Client: What surface does this nanobody cover?

Consultant: A largely aromatic patch of helices, strands and loops, with several glutamates, on an SRPBCC domain-containing protein from Actinomycetes. All structures and binding changes here are computed, with no confirmation by measurement.

Client: Here are the sequences, numbered sequentially rather than by an antibody scheme.

Target: MSSYEARLTITREGAGLTARLALPGRTAQDALGAFTEPESLRKWWPGELTADLRRGGAYRVHFAPLGQTMTGVVEAYVPDERLVFTWGWAHELELAGRYQVAVSVHDQPDGTVLELQHGPRPGAELTPREGEVEGHLEGWEYFLPRLALAV

Starting binder: QVQLQESGGGLVQAGGSLRLSCAASGRTSSIDAMGWFRQAPGKEREFVAAVSWSGGSTYNADSVKGRFTISRDNAKNTVSLQMNSLKPEDTAVYYCAAFRRPSGDFPLIPYWGQGTQVTVSS

A model of the two together, with the target as the first chain:
């Protein structure tokens, strides 16, 4: 009840970050659905999701008002448990796939915990552009609390 | 944090004109775009127009093309929306928005104004 307040922690690890979001009163299905269901995603990440949730499938979000398109490839999907997709943008496709986002969800007795890792793909070496990782941190600090309110 | 101050709303007859203005203050050094959204009673908030800060590109919703013009004025961090040939269907609360890009590879973060009422009578 009053202990159900959402809680976010984000830590930077080199060119990556790990975010942990407590979602009281929610299920793993609710939490992962925020990344996999178009109706749920648009509530916190205001764009239109088109996704083929299988390895090699597209993971695309279009943010129509200003012409932004995130375009990624699904690397893993386990319903109600985990989603991994590569991170890319239509305006800079040559840089797509340097990063990935891995979302894991874990049921708890009175809610669920969402863990998000945004960083270099496994085995990759990359030099982030100036301010890029700081921008990833700022972005998730803004959007993840809104995910918590929307689910 | 970005604060937005809107002005220019009011009551106008169909076929008339209004000019909305919005000034941003606070953390304004990294604003990437500013624009306008509107919300009529019982409807979802909808995009009206936006202007990017670099390059000055403008974007308009189809419903207002040819009638509304967004412009960045000579002062930094201020936009105006010239609304001509107004129709009763344009009646809504108009919200200024400022968009800040945390990095080149991340979605823009919106900051919203309080809204200003525009009422178009027939």
């Amino acid at each position: 009840m009053s202990s159900y307040e959402a809680r976010l922690t984000i830590t930077r690890e080199g060119a990556g970050l790990t975010a942990r979001l407590a979602l009281p009163g929610r299920t793993a299905q609710d939490a992962l659905g925020a990344f996999t269901e178009p109706e749920s995603l648009r509530k916190w990440w205001p764009g239109e999701l088109t996704a083929d949730l299988r390895r090699g499938g597209a993971y695309r979000v279009h943010f129509a008002p200003l012409g932004q398109t995130m375009t990624g490839v699904v690397e893993a999907y386990v319903p109600d448990e985990r989603l991994v997709f590569t991170w890319g943008w239509a305006h800079e496709l040559e840089l797509a796939g340097r990063y990935q986002v891995a979302v894991s969800v874990h049921d708890q007795p009175d809610g669920t915990v969402l863990e998000l890792q945004h960083g270099p793909r496994p085995g990759a070496e990359l030099t982030p552009r100036e301010g890029e990782v700081e921008g990833h941190l700022e972005g998730w600090e803004y959007f993840l609390p809104r995910l918590a309110l929307a689910v | 944090q970005v604060q937005l101050q809107e002005s220019g709303g009011g009551l106008v007859q169909a076929g008339g004109s209004l000019r909305l203005s919005c000034a941003a203050s606070g953390r304004t050094s990294s604003i990437d775009a500013m624009g306008w959204f509107r919300q009529a009673p019982g409807k979802e908030r909808e995009f009206v127009a936006a202007v990017s800060w670099s390059g000055g590109s403008t974007y308009n919703a189809d419903s207002v093309k040819g009638r509304f013009t967004i412009s960045r004025d000579n002062a930094k961090n201020t936009v105006s929306l010239q609304m001509n040939s107004l129709k009763p269907e344009d009646t809504a609360v108009y919200y200024c928005a400022a968009f800040r890009r945390p990095s080149g590879d991340f979605p823009l973060i919106p900051y919203w104004g309080q809204g200003t009422q525009v009422t178009v009578s027939s």

Would R100H/I109M be a gain or a loss?

Consultant: In CDR3, Arg100 forms a salt bridge with target Glu138, and Ile109 rests on target Tyr142 and Phe143. A large predicted loss. No reliable pose emerges; histidine probably cannot sustain the bridge, though either substitution could be responsible.

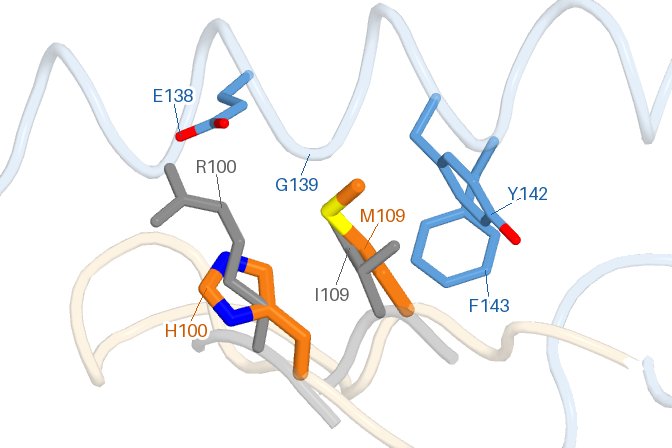
R100H/I109M is shown by target Glu138, Tyr142 and Phe143, with old side chains gray, new ones orange and target residues blue. Only one of the repeated predictions is pictured each time, with dashes for its possible hydrogen bonds; only those that persist from model to model count as bonds in the text.

Client: Is R27N/A33I likely to hurt?

Consultant: In CDR1, Arg27 has no lasting contact and Ala33 grazes target Leu66. Yes, severely, the prediction says. The mutant has no dependable placement, which those sparse contacts don't explain.

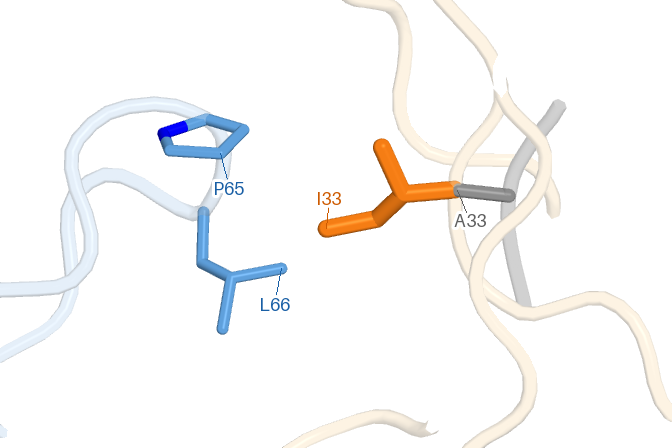
A33I is shown beside target Pro65 and Leu66.

Client: Is P107Y/P110R deleterious?

Consultant: In CDR3, Pro107 nestles among target aromatics, including Trp45 and Phe63, while Pro110 lies on target Tyr142 and hydrogen-bonds to it through the backbone. Yes, strongly so in the prediction. No pose is trustworthy; perhaps the loop needs its compact, rigid prolines.

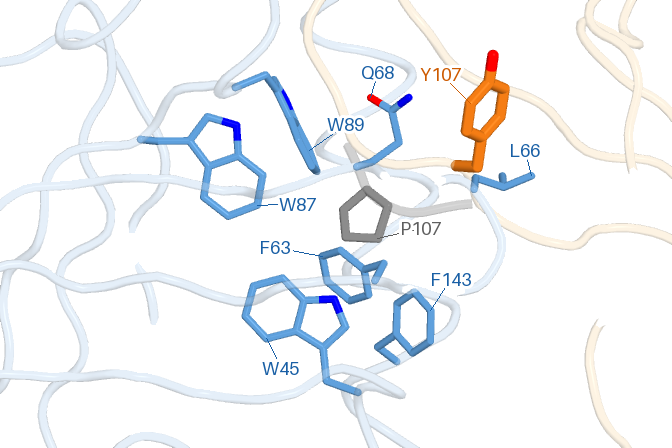
P107Y is shown among target Trp45, Phe63 and Trp87.

Client: Which way does Y59N shift affinity?

Consultant: Tyr59, in CDR2, leans on target Leu66. Predicted affinity rises. Asparagine hydrogen-bonds to the backbone of target Ala64 and Pro65, which probably favors a well-placed donor. This mutant becomes the parent sequence.

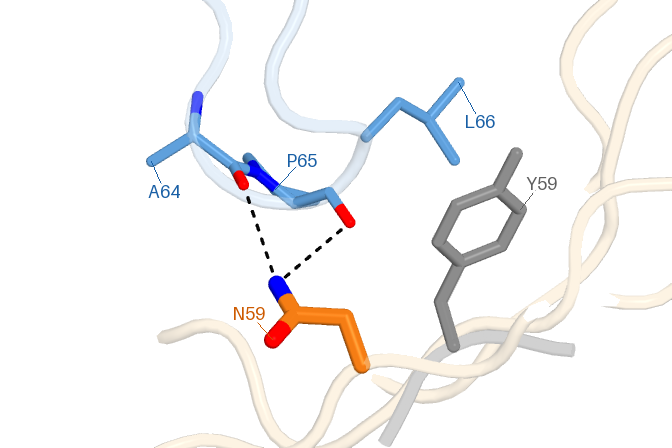
Y59N is shown beside target Ala64, Pro65 and Leu66.

Client: Where does N59R/L108P stand against the parent sequence?

Consultant: Asn59 holds that backbone, and Leu108 in CDR3 touches target Phe63 and Trp89. Predicted to be ahead, so both substitutions carry forward. Arg59 keeps the hydrogen bonds and adds packing against target Leu66 and Gly67; Pro108 meets target Phe63 and Leu66. Longer reach or a stiffer loop could explain it.

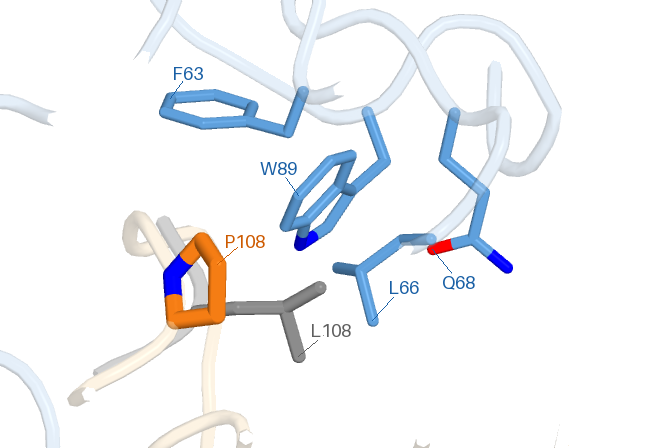
L108P is shown near target Phe63, Leu66 and Trp89.

Client: Is binding lower or higher after P102Q/G104K?

Consultant: In CDR3, Pro102 rests on target Gly135, and Gly104 skims target Trp89, Glu132 and His136. Lower, as modelled. Gln102 adds target Glu138, while Lys104 pairs with target Glu92 but approaches target Arg129, whose repulsion may offset that bridge.

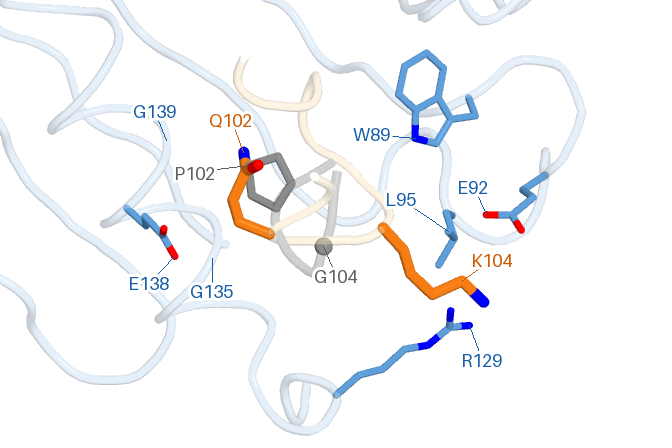
P102Q/G104K is shown near target Glu92, Arg129 and Gly135.

Client: Would P107V be a gain or a loss?

Consultant: Pro107 sits against target Trp45, Phe63, Met70, Trp87 and Phe143. A predicted loss. Valine keeps the aromatics but misses the methionine, suggesting that proline's shape matters beyond its hydrophobicity.

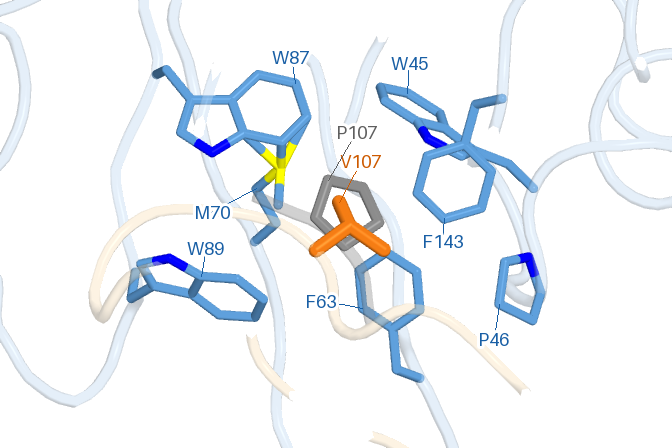
P107V is shown among target Trp45, Phe63 and Met70.

Client: Would P110R alone hurt the interaction?

Consultant: Pro110 contacts target Tyr142 and Phe143. Yes, it is expected to hurt badly. Arginine meets target Pro46 instead, the backbone bond to the tyrosine disappears, and binder Arg59 loses contacts too, suggesting that the whole binder shifts.

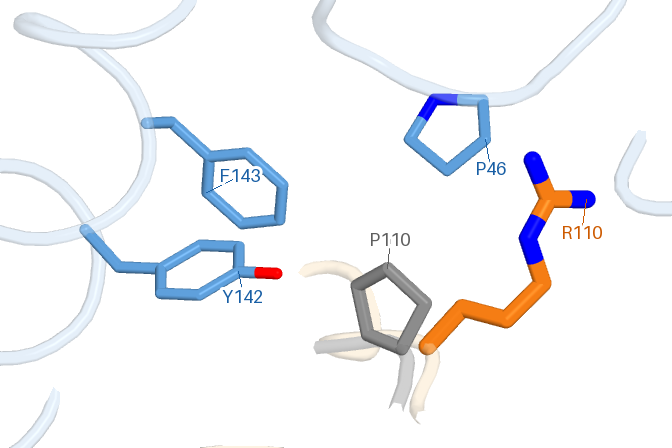
P110R is shown beside target Pro46, Tyr142 and Phe143.

Client: Is F99Y deleterious?

Consultant: Phe99, early in CDR3, presses on target Pro65. Yes, by prediction. Tyrosine keeps that contact, so the contacts offer no explanation.

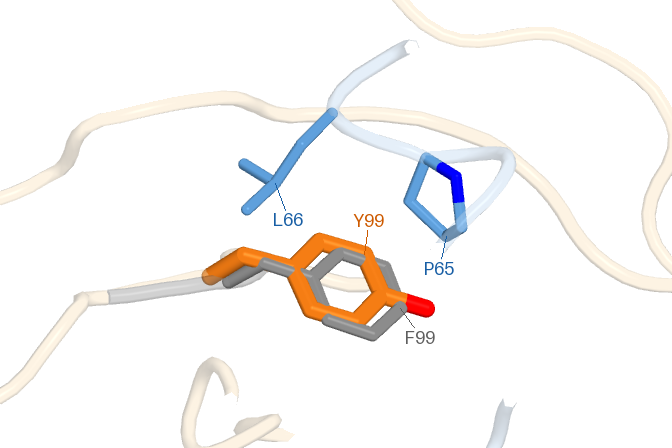
F99Y is shown beside target Pro65 and Leu66.

Client: In which direction does S52I/P108H move affinity?

Consultant: Ser52 in CDR2 brushes target Leu66; Pro108 contacts it and target Phe63. Computed affinity drops. Both new residues touch the leucine, and His108 hydrogen-bonds to target Gln68 but leaves the phenylalanine, possibly a poor trade.

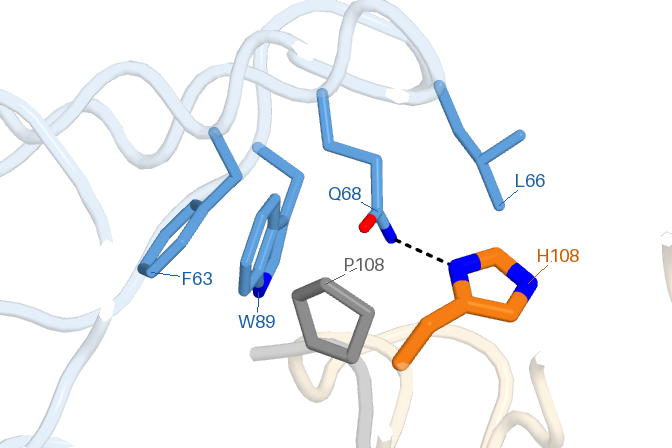
P108H is shown near target Phe63, Leu66 and Gln68.

Client: How does R59F/I109F compare with the parent sequence?

Consultant: Arg59 bonds to the target backbone at Ala64 and Pro65; Ile109 touches target Glu138, Tyr142 and Phe143. It is predicted to fall behind. Both rings find packing, but Phe59 cannot donate those hydrogen bonds, a plausible cost.

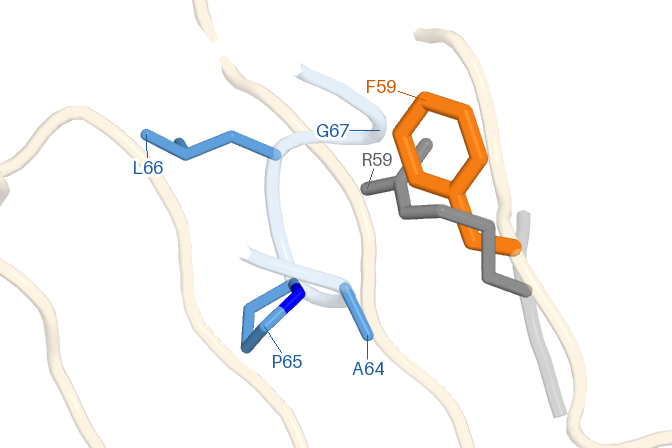
R59F is shown beside target Ala64, Pro65 and Leu66.

Client: Does D105N/P110F leave binding lower or higher?

Consultant: Asp105 in CDR3 contacts target Gly88 and His136, near the like charges of target Glu92 and Glu132; Pro110 holds target Tyr142 and Phe143. Much lower, as computed. Asn105 makes only glancing contacts, and Phe110 keeps the backbone bond but stops packing against the tyrosine. Either could contribute.

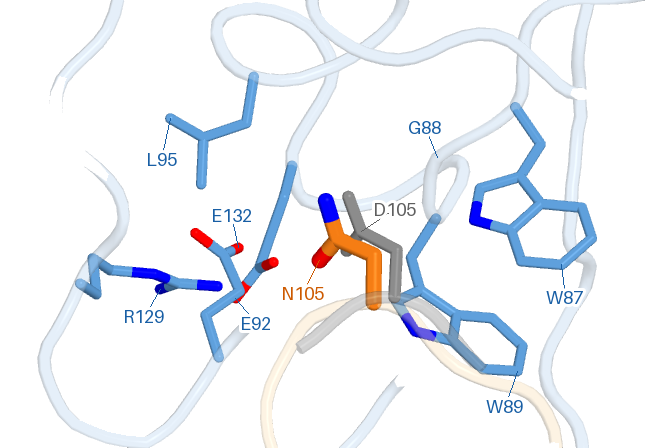
D105N is shown near target Gly88, Glu92 and Glu132.

Client: Is I109T a gain or a loss?

Consultant: Ile109 spans target Glu138, Tyr142 and Phe143. A large predicted loss. Threonine retains only the tyrosine, probably being too small and polar to cover this helix face.

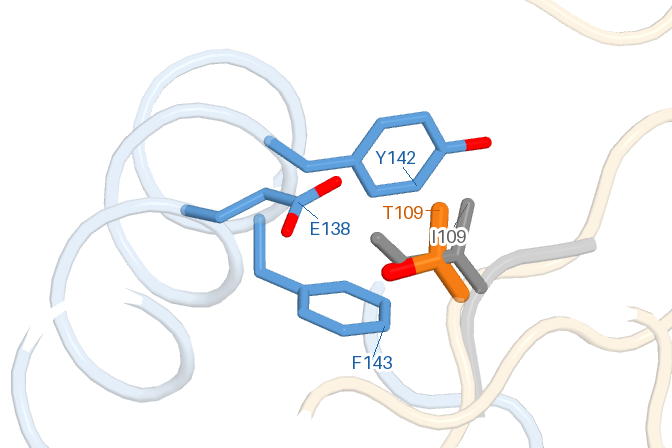
I109T is shown beside target Glu138, Tyr142 and Phe143.

Client: Is R101K/D105Q likely to hurt?

Consultant: Arg101 in CDR3 lies against target Leu66 and Trp89, and Asp105 sits near those target glutamates. No, it is predicted to help, and both join the parent sequence. Lys101 adds a hydrogen bond to target Gln68. Gln105 bonds to target Glu92 and the Trp89 backbone, and reaches target Leu95 and Tyr99. Relieved repulsion may contribute, though neither substitution is isolated.

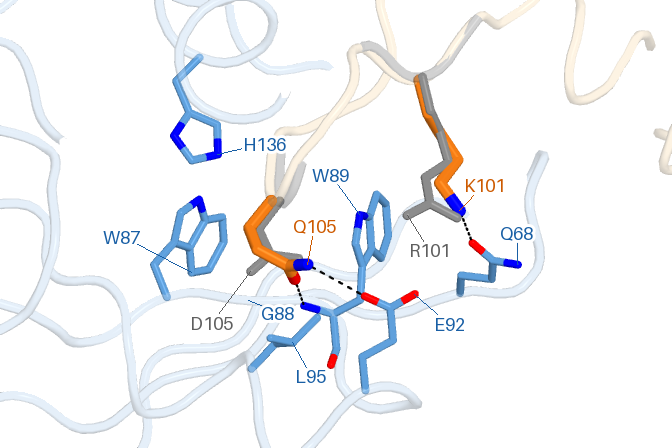
R101K/D105Q is shown near target Gln68, Trp89 and Glu92.

Client: Is K101F/P102Y deleterious?

Consultant: Lys101 bonds to target Gln68, and Pro102 touches target Gly135. Yes, severely, in the model. Phe101 loses that bond, Tyr102 spreads along the target helix, and packing around target Pro65 thins. The added bulk may displace the binder.

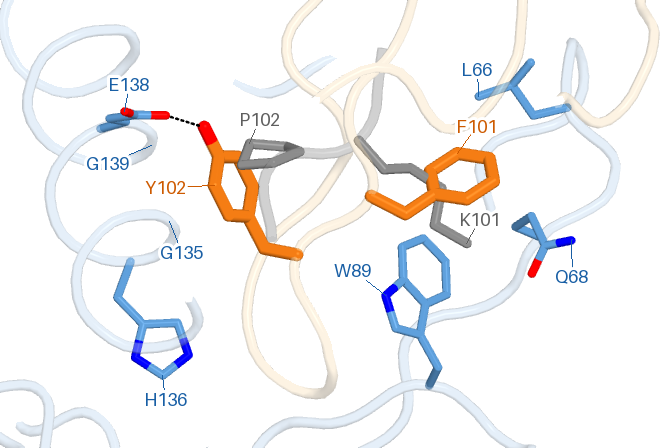
K101F/P102Y is shown near target Gln68, Trp89 and Gly135.

Client: Which way does S103Y/G104S shift affinity?

Consultant: Both CDR3 residues only graze the target, around Glu132 and His136. Downward, by prediction. Tyr103 bonds to target Glu138 and the Ser104 backbone to target Trp89, but binder Lys101 and Pro102 lose packing, perhaps because the loop rearranges.

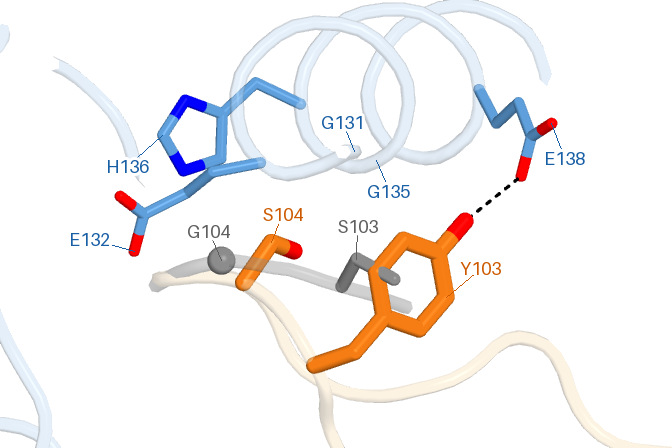
S103Y/G104S is shown beside target Gly131, Gly135 and Glu138.

Client: Where does G104D/P110S stand?

Consultant: Gly104 has little contact, while Pro110 covers target Tyr142 and Phe143. Far behind the parent sequence, as modelled. Asp104 gains a salt bridge to target Arg129, and Ser110 hydrogen-bonds to the tyrosine but gives up packing on both rings, which probably matters more.

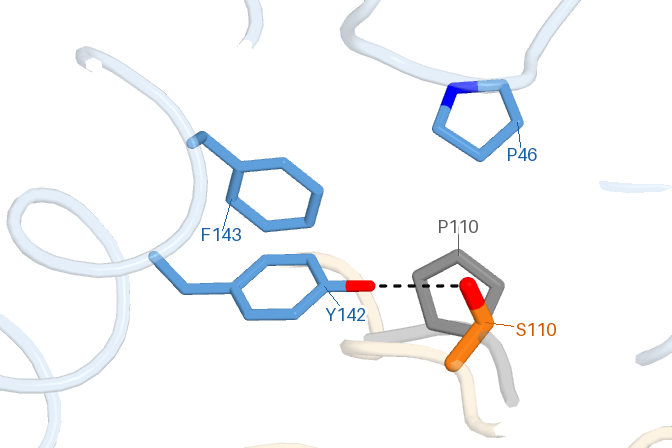
P110S is shown beside target Tyr142 and Phe143.

Client: Is binding lower or higher after R59Y/F99N?

Consultant: Arg59 lines target Ala64 through Gly67, and Phe99 meets target Pro65. Predicted binding is far lower. No convincing pose forms; both substitutions may loosen the hold on that stretch.

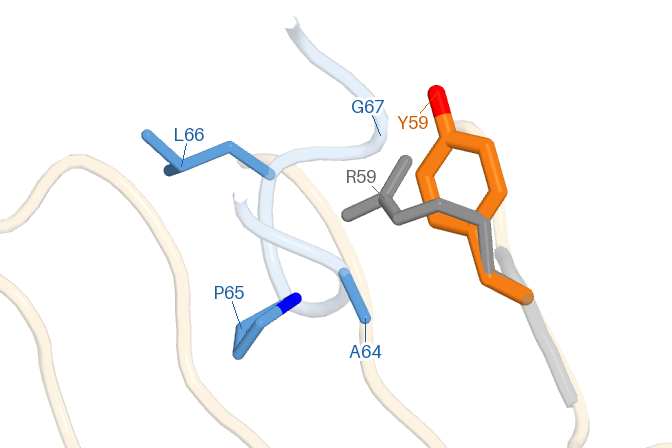
R59Y is laid onto the earlier design's pose beside target Ala64 through Gly67.

Client: Which design is best overall?

Consultant: The one carrying Y59R/R101K/D105Q/L108P, predicted to bind far better than the start, with a confidently modelled interface.

Final binder: QVQLQESGGGLVQAGGSLRLSCAASGRTSSIDAMGWFRQAPGKEREFVAAVSWSGGSTRNADSVKGRFTISRDNAKNTVSLQMNSLKPEDTAVYYCAAFRKPSGQFPPIPYWGQGTQVTVSS

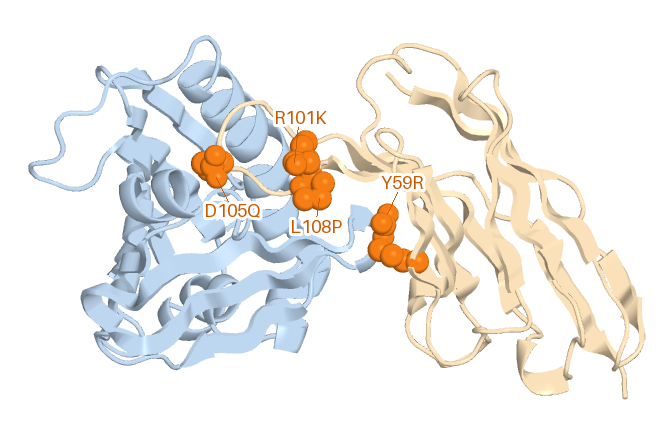
The final complex is shown with the target pale blue, the binder pale orange and changed side chains as orange spheres.

Client: What does this target want from a binder?

Consultant: The predictions favor a hydrophobic CDR3 stretch against the target's aromatics: Phe106, which was never varied, prolines at 107, 108 and 110, and isoleucine at 109. Binder Phe37, Phe47 and Phe99 surround target Pro65.

Around that core, they favor a hydrogen-bond donor at binder position 59 that reaches the target backbone, Arg100 opposite target Glu138, and, as a pair, Lys101 and neutral Gln105 facing target Gln68 and Glu92.

They disfavor replacing the binder's CDR3 prolines, especially Pro110, putting a small polar residue at 109, adding a hydroxyl to Phe99, or enlarging positions 102 to 104, though those were changed only in pairs. New polar contacts seldom appear to repay lost hydrophobic packing.